The face that this DUF4286 domain-containing protein offers a binder is chemically mixed. Its strands expose aromatic and aliphatic side chains right beside small polar ones, and the neighbouring loops are rich in acidic residues. A binder has to cover the greasy parts while making up for the water it strips from the polar ones. All structures and binding effects described here are computed predictions, and none comes from an experiment.

The target sequence: MFIFAIEIAEKKNKKTPQMIVFNTTFHVDAALHEEFVDYMLEVFIPIATRSGLLTSPRLSRVFGEEGEEGYSYAMEFTAADLATLEQWNNEESNRVVTPLLEKFREKVAGFSTVMQTISY

The starting design, a 93-residue minibinder: DIVEEIIELVKNLFDDLDKAEKRIDELLKKTDDKFLRRVLRAIKAEVRLLKERASHYDDLYAPAILEFVDEDGNTYQFPRFTPNGGFFFASVN

Predicted complex (target, then binder):
Amino acid sequence: MFIFAIEIAEKKNKKTPQMIVFNTTFHVDAALHEEFVDYMLEVFIPIATRSGLLTSPRLSRVFGEEGEEGYSYAMEFTAADLATLEQWNNEESNRVVTPLLEKFREKVAGFSTVMQTISY
Amino acid sequence: DIVEEIIELVKNLFDDLDKAEKRIDELLKKTDDKFLRRVLRAIKAEVRLLKERASHYDDLYAPAILEFVDEDGNTYQFPRFTPNGGFFFASVN
């Protein structure tokens, strides 16, 4: 699916400015999940938000994927618009992605999506 | 090839989130590679969050640049979906 969510026809339901939610769900090895949470809170989030382009960090545990393989966490951020998120991705994202992967290697995997809030 | 099937899954992820979740479960049965299973479980957790939140969003979904780096150091990229940016985590060797 390409470019299509932003090109959704204008709807009279929109009443307020729409924000962008950038969420990454991580699956982390069971032996390392507490260390992962500490790292996200103490290192990842401060660096990810340092420029002010991403705000409102929220780290959550995602239930329903119980298993001996690991745990899932959602790392959510807010951006003012898609251009702001693109700027962060181009200018800042490697400062958080590369160190995370170097520290946890194959013990962590993540997948990101982007959402636009509904004004209603 | 499981990697190519994961790439195809991601390309069609937003067409039908229920179908995507079922496909992830099928792929989980087809591989015992620990890293690929971790990737699949990360995608599944995201799909489940999206399904629970779908009524609260205007359905603006798009992964940006996604890179998988497997245990052997091979890099896999998905197409950048405009207009958003993003990334996907993988192992680096």

The binder lays its third helix across the target's strands, with helix 1 alongside. Each mutant is built on and compared with the best design so far, which I call the template.

With F14I, predicted binding suffers badly. In the template, F14 on helix 1 rests against target T113. The mutant yields no reliable pose, so its contacts cannot be read. Isoleucine is shorter and branches next to the backbone, and it probably cannot fill the space the ring occupies, either against the target or within the binder. F14 stays.

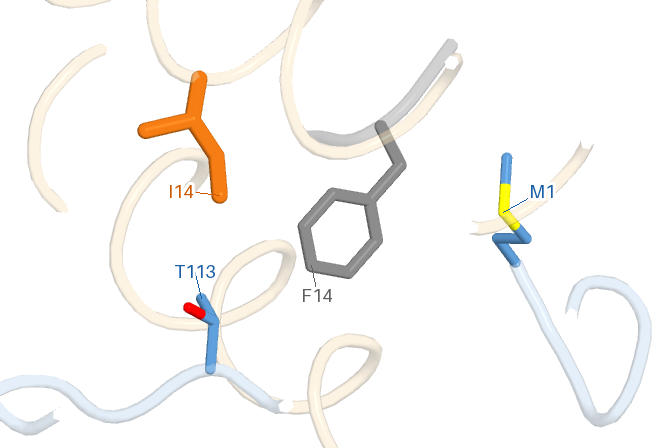
F14I is overlaid on the earlier pose near target M1 and T113, with the old side chain gray, the new one orange and target residues blue. Here and below, any dashes link polar atoms that lie close in one sampled model; the text goes by what most predictions agree on, which may be fewer bonds.

Against the target, the R38W+P83L form is predicted to perform worse than the template. R38, on helix 3, forms a salt bridge with target D29, hydrogen bonds to the backbone of target E69 and E106, and lies along target H27, K107, V108 and A109. Tryptophan keeps only packing against H27 and D29. In a binder loop, L83 grazes target N89, where proline had no lasting contact. The pose moves and binder K34 picks up a salt bridge to D29, apparently too little compensation. Losing the arginine's polar network is the likely cause, although the changes are not tested separately. Neither is kept.

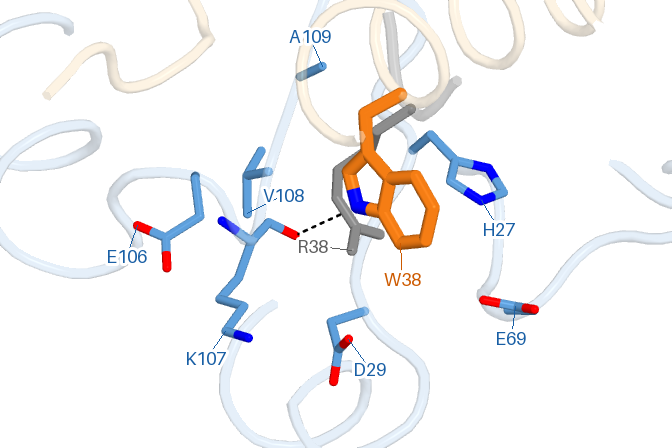
R38W is shown with target H27, D29, E69 and E106 through A109.

Once D59K is introduced, the modelled interaction remains about as strong. The loop aspartate has no persistent partner, whereas lysine lies against target Q116 and makes a backbone-to-backbone hydrogen bond with it. As the binder repositions, its V39 and F81 gain packing, but its R41 and R48 lose salt bridges to target E69 and E65. The gains and losses may cancel, and the template is unchanged.

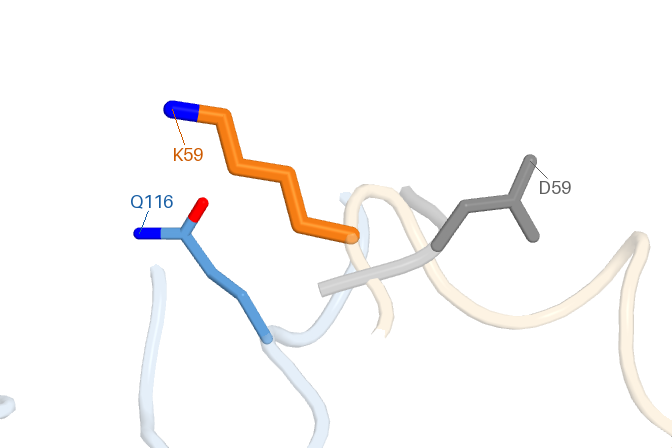
D59K is shown beside target Q116.

With E46H, predicted binding improves. Position 46 faces the strands from helix 3, where glutamate hydrogen bonds to target N23, T25 and T113 and touches F111. Histidine keeps those interactions, adds a hydrogen bond to the F111 backbone, and extends its packing to target N23, T25 and S112. A plausible reading is that this partly buried spot prefers a polar group that need not carry a charge. In the adjusted pose, binder F35 also reaches target A109, while binder R48 loses its salt bridge to target E65. This mutant becomes the template.

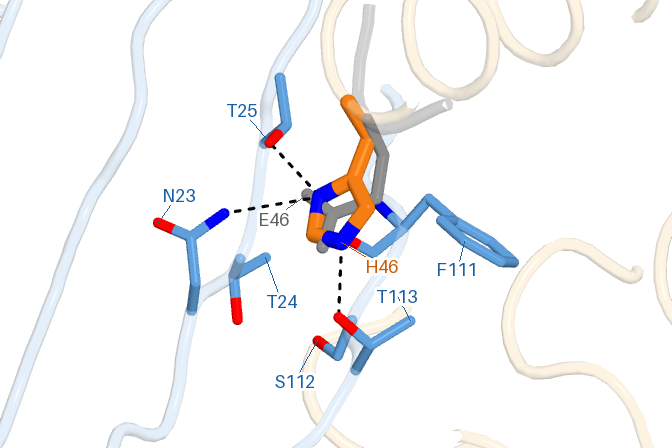
E46H is shown among target N23 through T25 and F111 through T113.

The A90K form is predicted to perform on a par with the new template. The loop alanine only brushes target L101, R105, V108 and G110, and after a shift in pose the lysine finds no regular partner. There seems to be little to lose here, and the change is dropped.

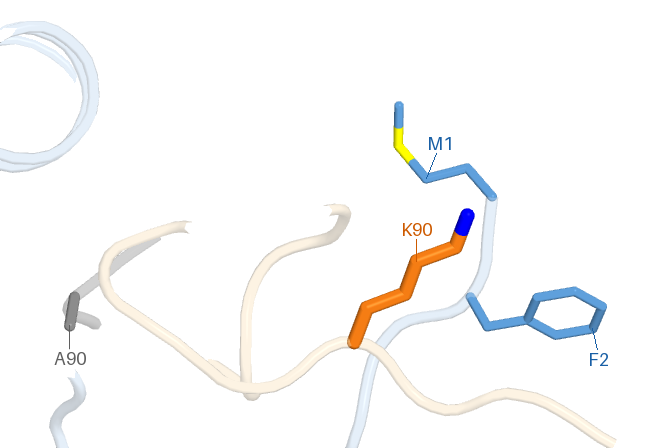
A90K is shown near target M1 and F2, with the old binder overlaid on the new pose.

Once D59V is introduced, predicted affinity stays about the same. In this template D59 skims target I118, and valine skims both Q116 and I118. The binder moves, and its R48 loses a hydrogen bond to the backbone of target F63. Such glancing contact probably buries too little of the valine to help, so D59 remains.

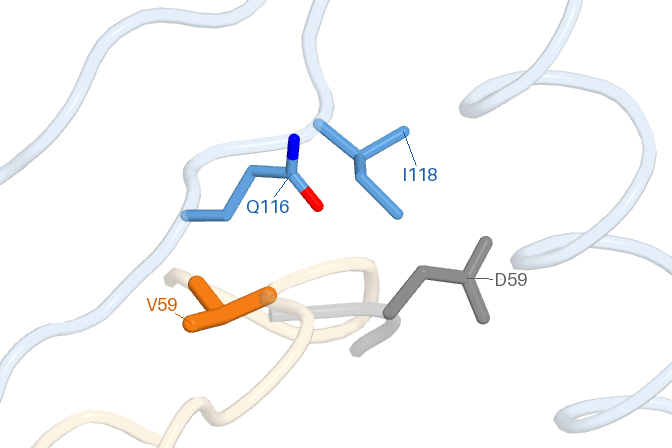
D59V is shown with target Q116 and I118, the old binder superimposed on the new pose.

As for I65D, modelled binding is essentially unaffected. This loop isoleucine has only faint contact with target A5, I6 and E7, which aspartate gives up, while binder Y61 settles against target Q116 in the altered pose. A charge is presumably tolerated because the position is hardly buried by the target. The template stands.

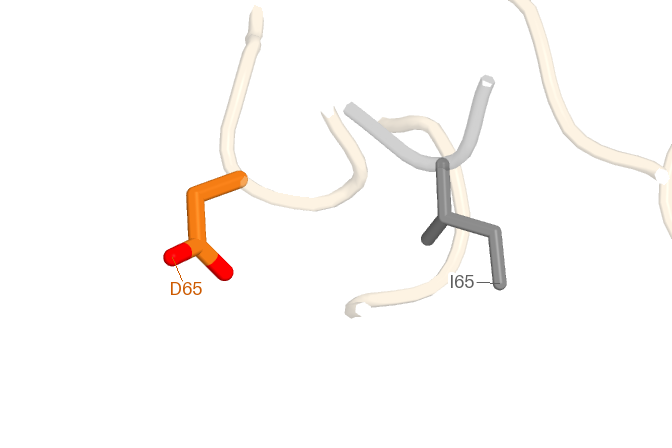
I65D is shown with the old binder on the new pose and no target residue close enough to draw.

Against the target, the F87E form is expected to do about as well as the template. The pose changes, but neither residue at this loop position holds a contact with the target, which may explain why so drastic a swap matters so little. It is not carried forward.

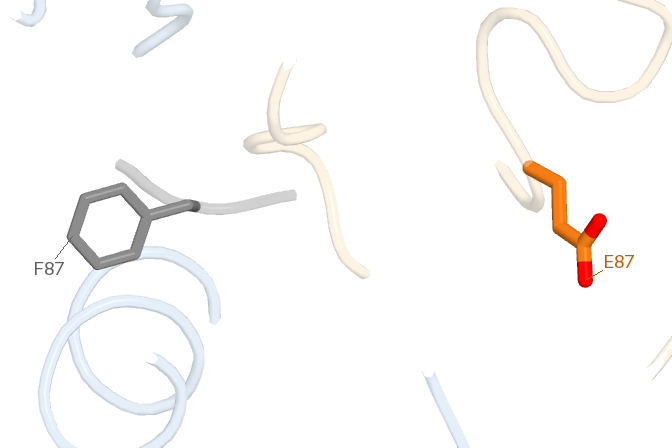
F87E is shown with the old binder overlaid on the new pose, without any target residue in drawing range.

Once Y57K is introduced, the predicted interaction holds at about the same strength. In the current pose, the loop tyrosine leans on target Y120. The mutant sits differently and has a backbone hydrogen bond with Y120 instead, while binder V39 and F89 gain packing on target A109 and T24. These exchanges bring no net benefit, and Y57 stays.

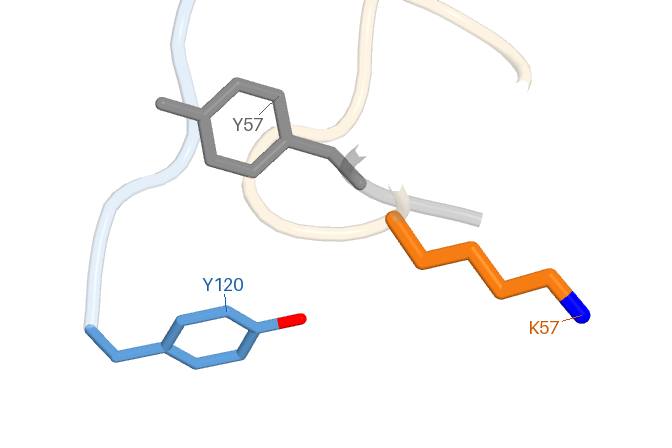
Y57K is shown next to target Y120.

With H46N+P63H, computed binding improves. N46 keeps the hydrogen bonds to target T25, T113 and the F111 backbone, though it gives up histidine's contacts with target N23 and S112. On binder strand 1, P63 lightly touches target E7 and V114, and H63 has no stable contact. Helix 3 reseats: its A42 gains a backbone hydrogen bond with target T25, its A45 packs against that threonine, and its R53 meets target M115, while its F35 leaves target A109. The compact, neutral amide may let the helix fit more snugly, but the credit cannot be divided between the changes. Both enter the template.

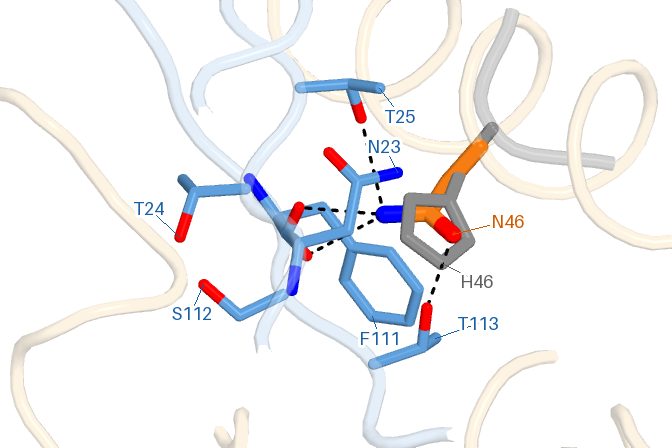
H46N is shown among target N23 through T25 and F111 through T113.

The E71K form is predicted to match this template. Binder E71 lies near the like-charged target E106 in the starting design, so a charge reversal might look attractive. By now, however, this loop position has no consistent contact as either glutamate or lysine. In the shifted pose, binder R41 gains a salt bridge to target E65 and binder F87 leaves target V97. E71 is retained.

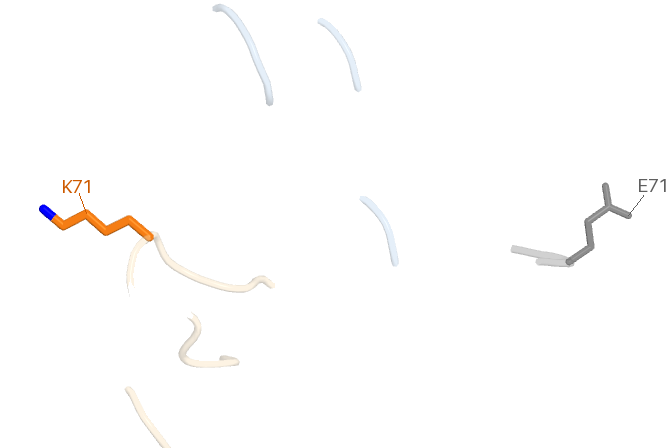
E71K is shown with the old binder placed on the new pose and no target residue near enough to draw.

Once R41Y+I65Q is introduced, modelled affinity is about level. R41, on helix 3, rests on target H27. Tyrosine preserves that contact, reaches target E68 and hydrogen bonds to the backbone of target G67. Q65 loses the isoleucine's marginal contacts with target A5, V114 and Q116. The binder also moves, taking its F87 and F88 off target V97 and F111, which may offset what tyrosine adds. Neither change is adopted.

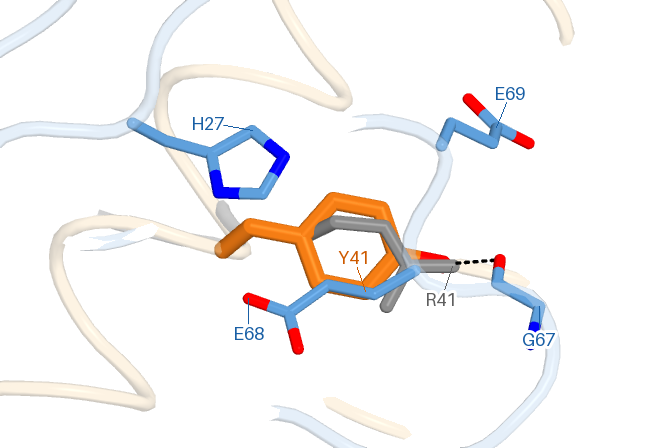
R41Y is shown with target H27, G67, E68 and E69.

With A42G+Y57K, predicted binding suffers. A42, on helix 3, sits against target G110, whose lack of a side chain leaves room for a methyl group. G42 keeps the backbone hydrogen bond with target T25 but loses that packing. K57 just reaches target T117, where Y57 now has no regular contact. In the new pose, binder I65 and V69 engage target S112 and L101, while binder F87 and F88 lose their packing. Since Y57K alone is neutral on an earlier template, suspicion falls on the glycine, which could leave a gap and loosen the helix, though it is never tested alone. Both changes are discarded.

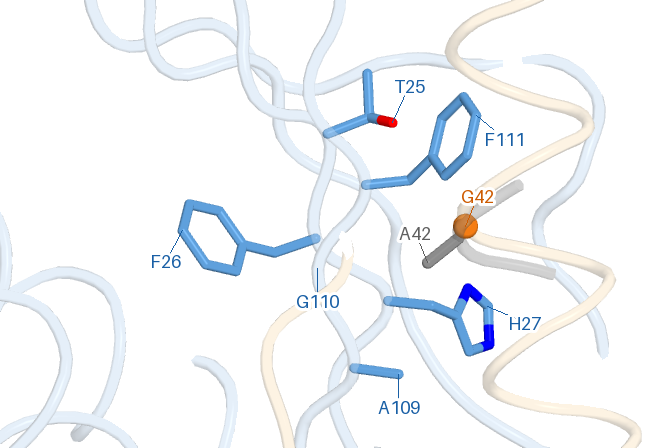
A42G is shown with target T25 through H27 and A109 through F111.

Against the target, the form with R41Y alone is predicted to perform much like the template. Tyrosine again keeps target H27 and adds E68, while binder L60 slips off target I118 as the pose adjusts. Either long side chain seems able to cover H27, and R41 stays.

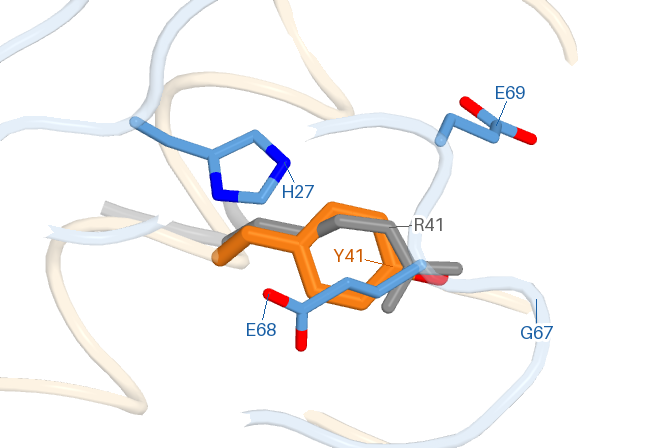
R41Y is shown beside target H27 and G67 through E69.

Once P79K is introduced, the computed interaction is about as strong as before. The loop proline is just within reach of target N89, and lysine forms no lasting contact. The rearranged complex loses packing by binder L60, F87 and F88, and the contacts do not explain why this costs so little. The template keeps P79.

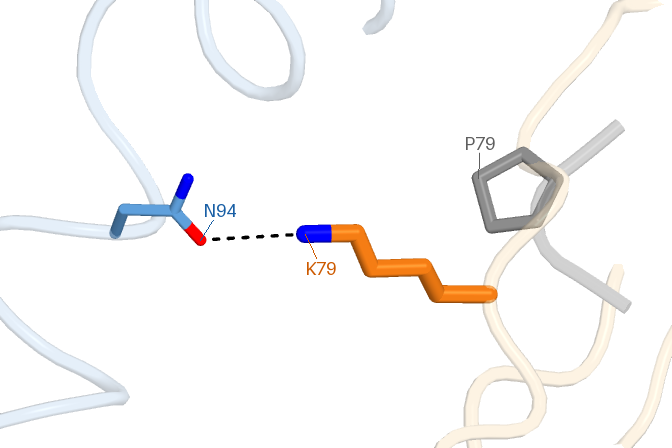
P79K is shown near target N94, with the old binder superimposed on the new pose.

For R41Y+A64Q, predicted binding is essentially unaffected. Y41 once more adds target E68 to the H27 contact, while position 64 on binder strand 1 stays clear of the target as either residue. The pose moves, separating binder L49 and L60 from target V62 and I118. This looks like another even trade, and the pair is set aside.

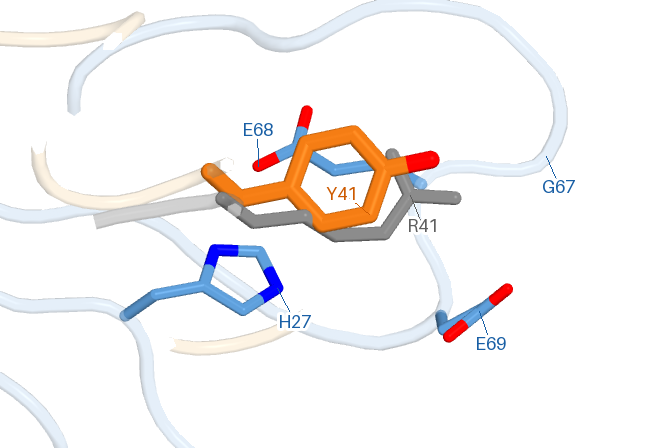
The R41Y change is drawn with target H27, G67, E68 and E69.

The E67V+F87M form is expected to perform on a par with the template. Both positions lie in binder loops. Position 67 swaps a fleeting contact with target M1 for one with target L101, and methionine gives up the packing of F87 on target V97. Binder L60 also leaves target I118 as the pose changes. These outlying contacts appear dispensable, and neither change is kept.

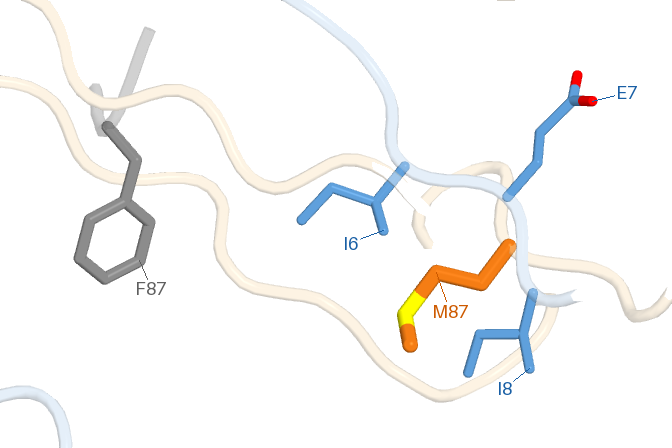
F87M is shown near target I6, E7 and I8, with the old binder overlaid on the new pose.

The best design overall is the starting binder with E46N+P63H, reached by way of E46H. It is predicted to bind better than the start, and its interface is modelled with confidence.

Its sequence: DIVEEIIELVKNLFDDLDKAEKRIDELLKKTDDKFLRRVLRAIKANVRLLKERASHYDDLYAHAILEFVDEDGNTYQFPRFTPNGGFFFASVN

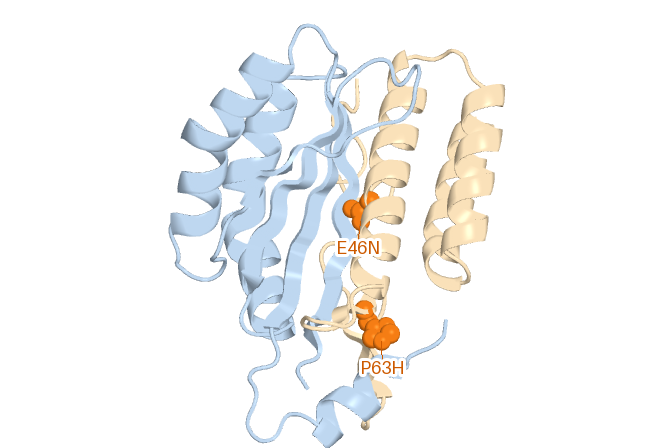
The whole final complex is shown with the target pale blue, the binder pale orange and the side chains that differ from the start as orange spheres.

What the predictions favor against this target is a helix seated closely on the strands, with a hydrogen-bonding side chain at binder position 46 facing target T25, T113 and the F111 backbone. Histidine does better there than glutamate, and asparagine, accompanied by P63H, does better still. Around that polar centre, the best model has hydrophobic cover: binder V10, L13 and I43 on target F111, and binder F14 and L50 on target T113. At the rim, binder R37, R38, K44 and R53 pair with target E69, D29, E65 and E76, respectively.

The predictions argue most strongly for keeping the aromatic ring at binder position 14, where isoleucine is very costly. On the less direct evidence of paired changes, they also favor arginine over tryptophan at 38 and alanine over glycine at 42. Position 41 accepts arginine or tyrosine. The binder's outlying loops tolerate many substitutions, but their contacts come and go with the pose, and adding charge or hydrophobic surface there brings no predicted gain.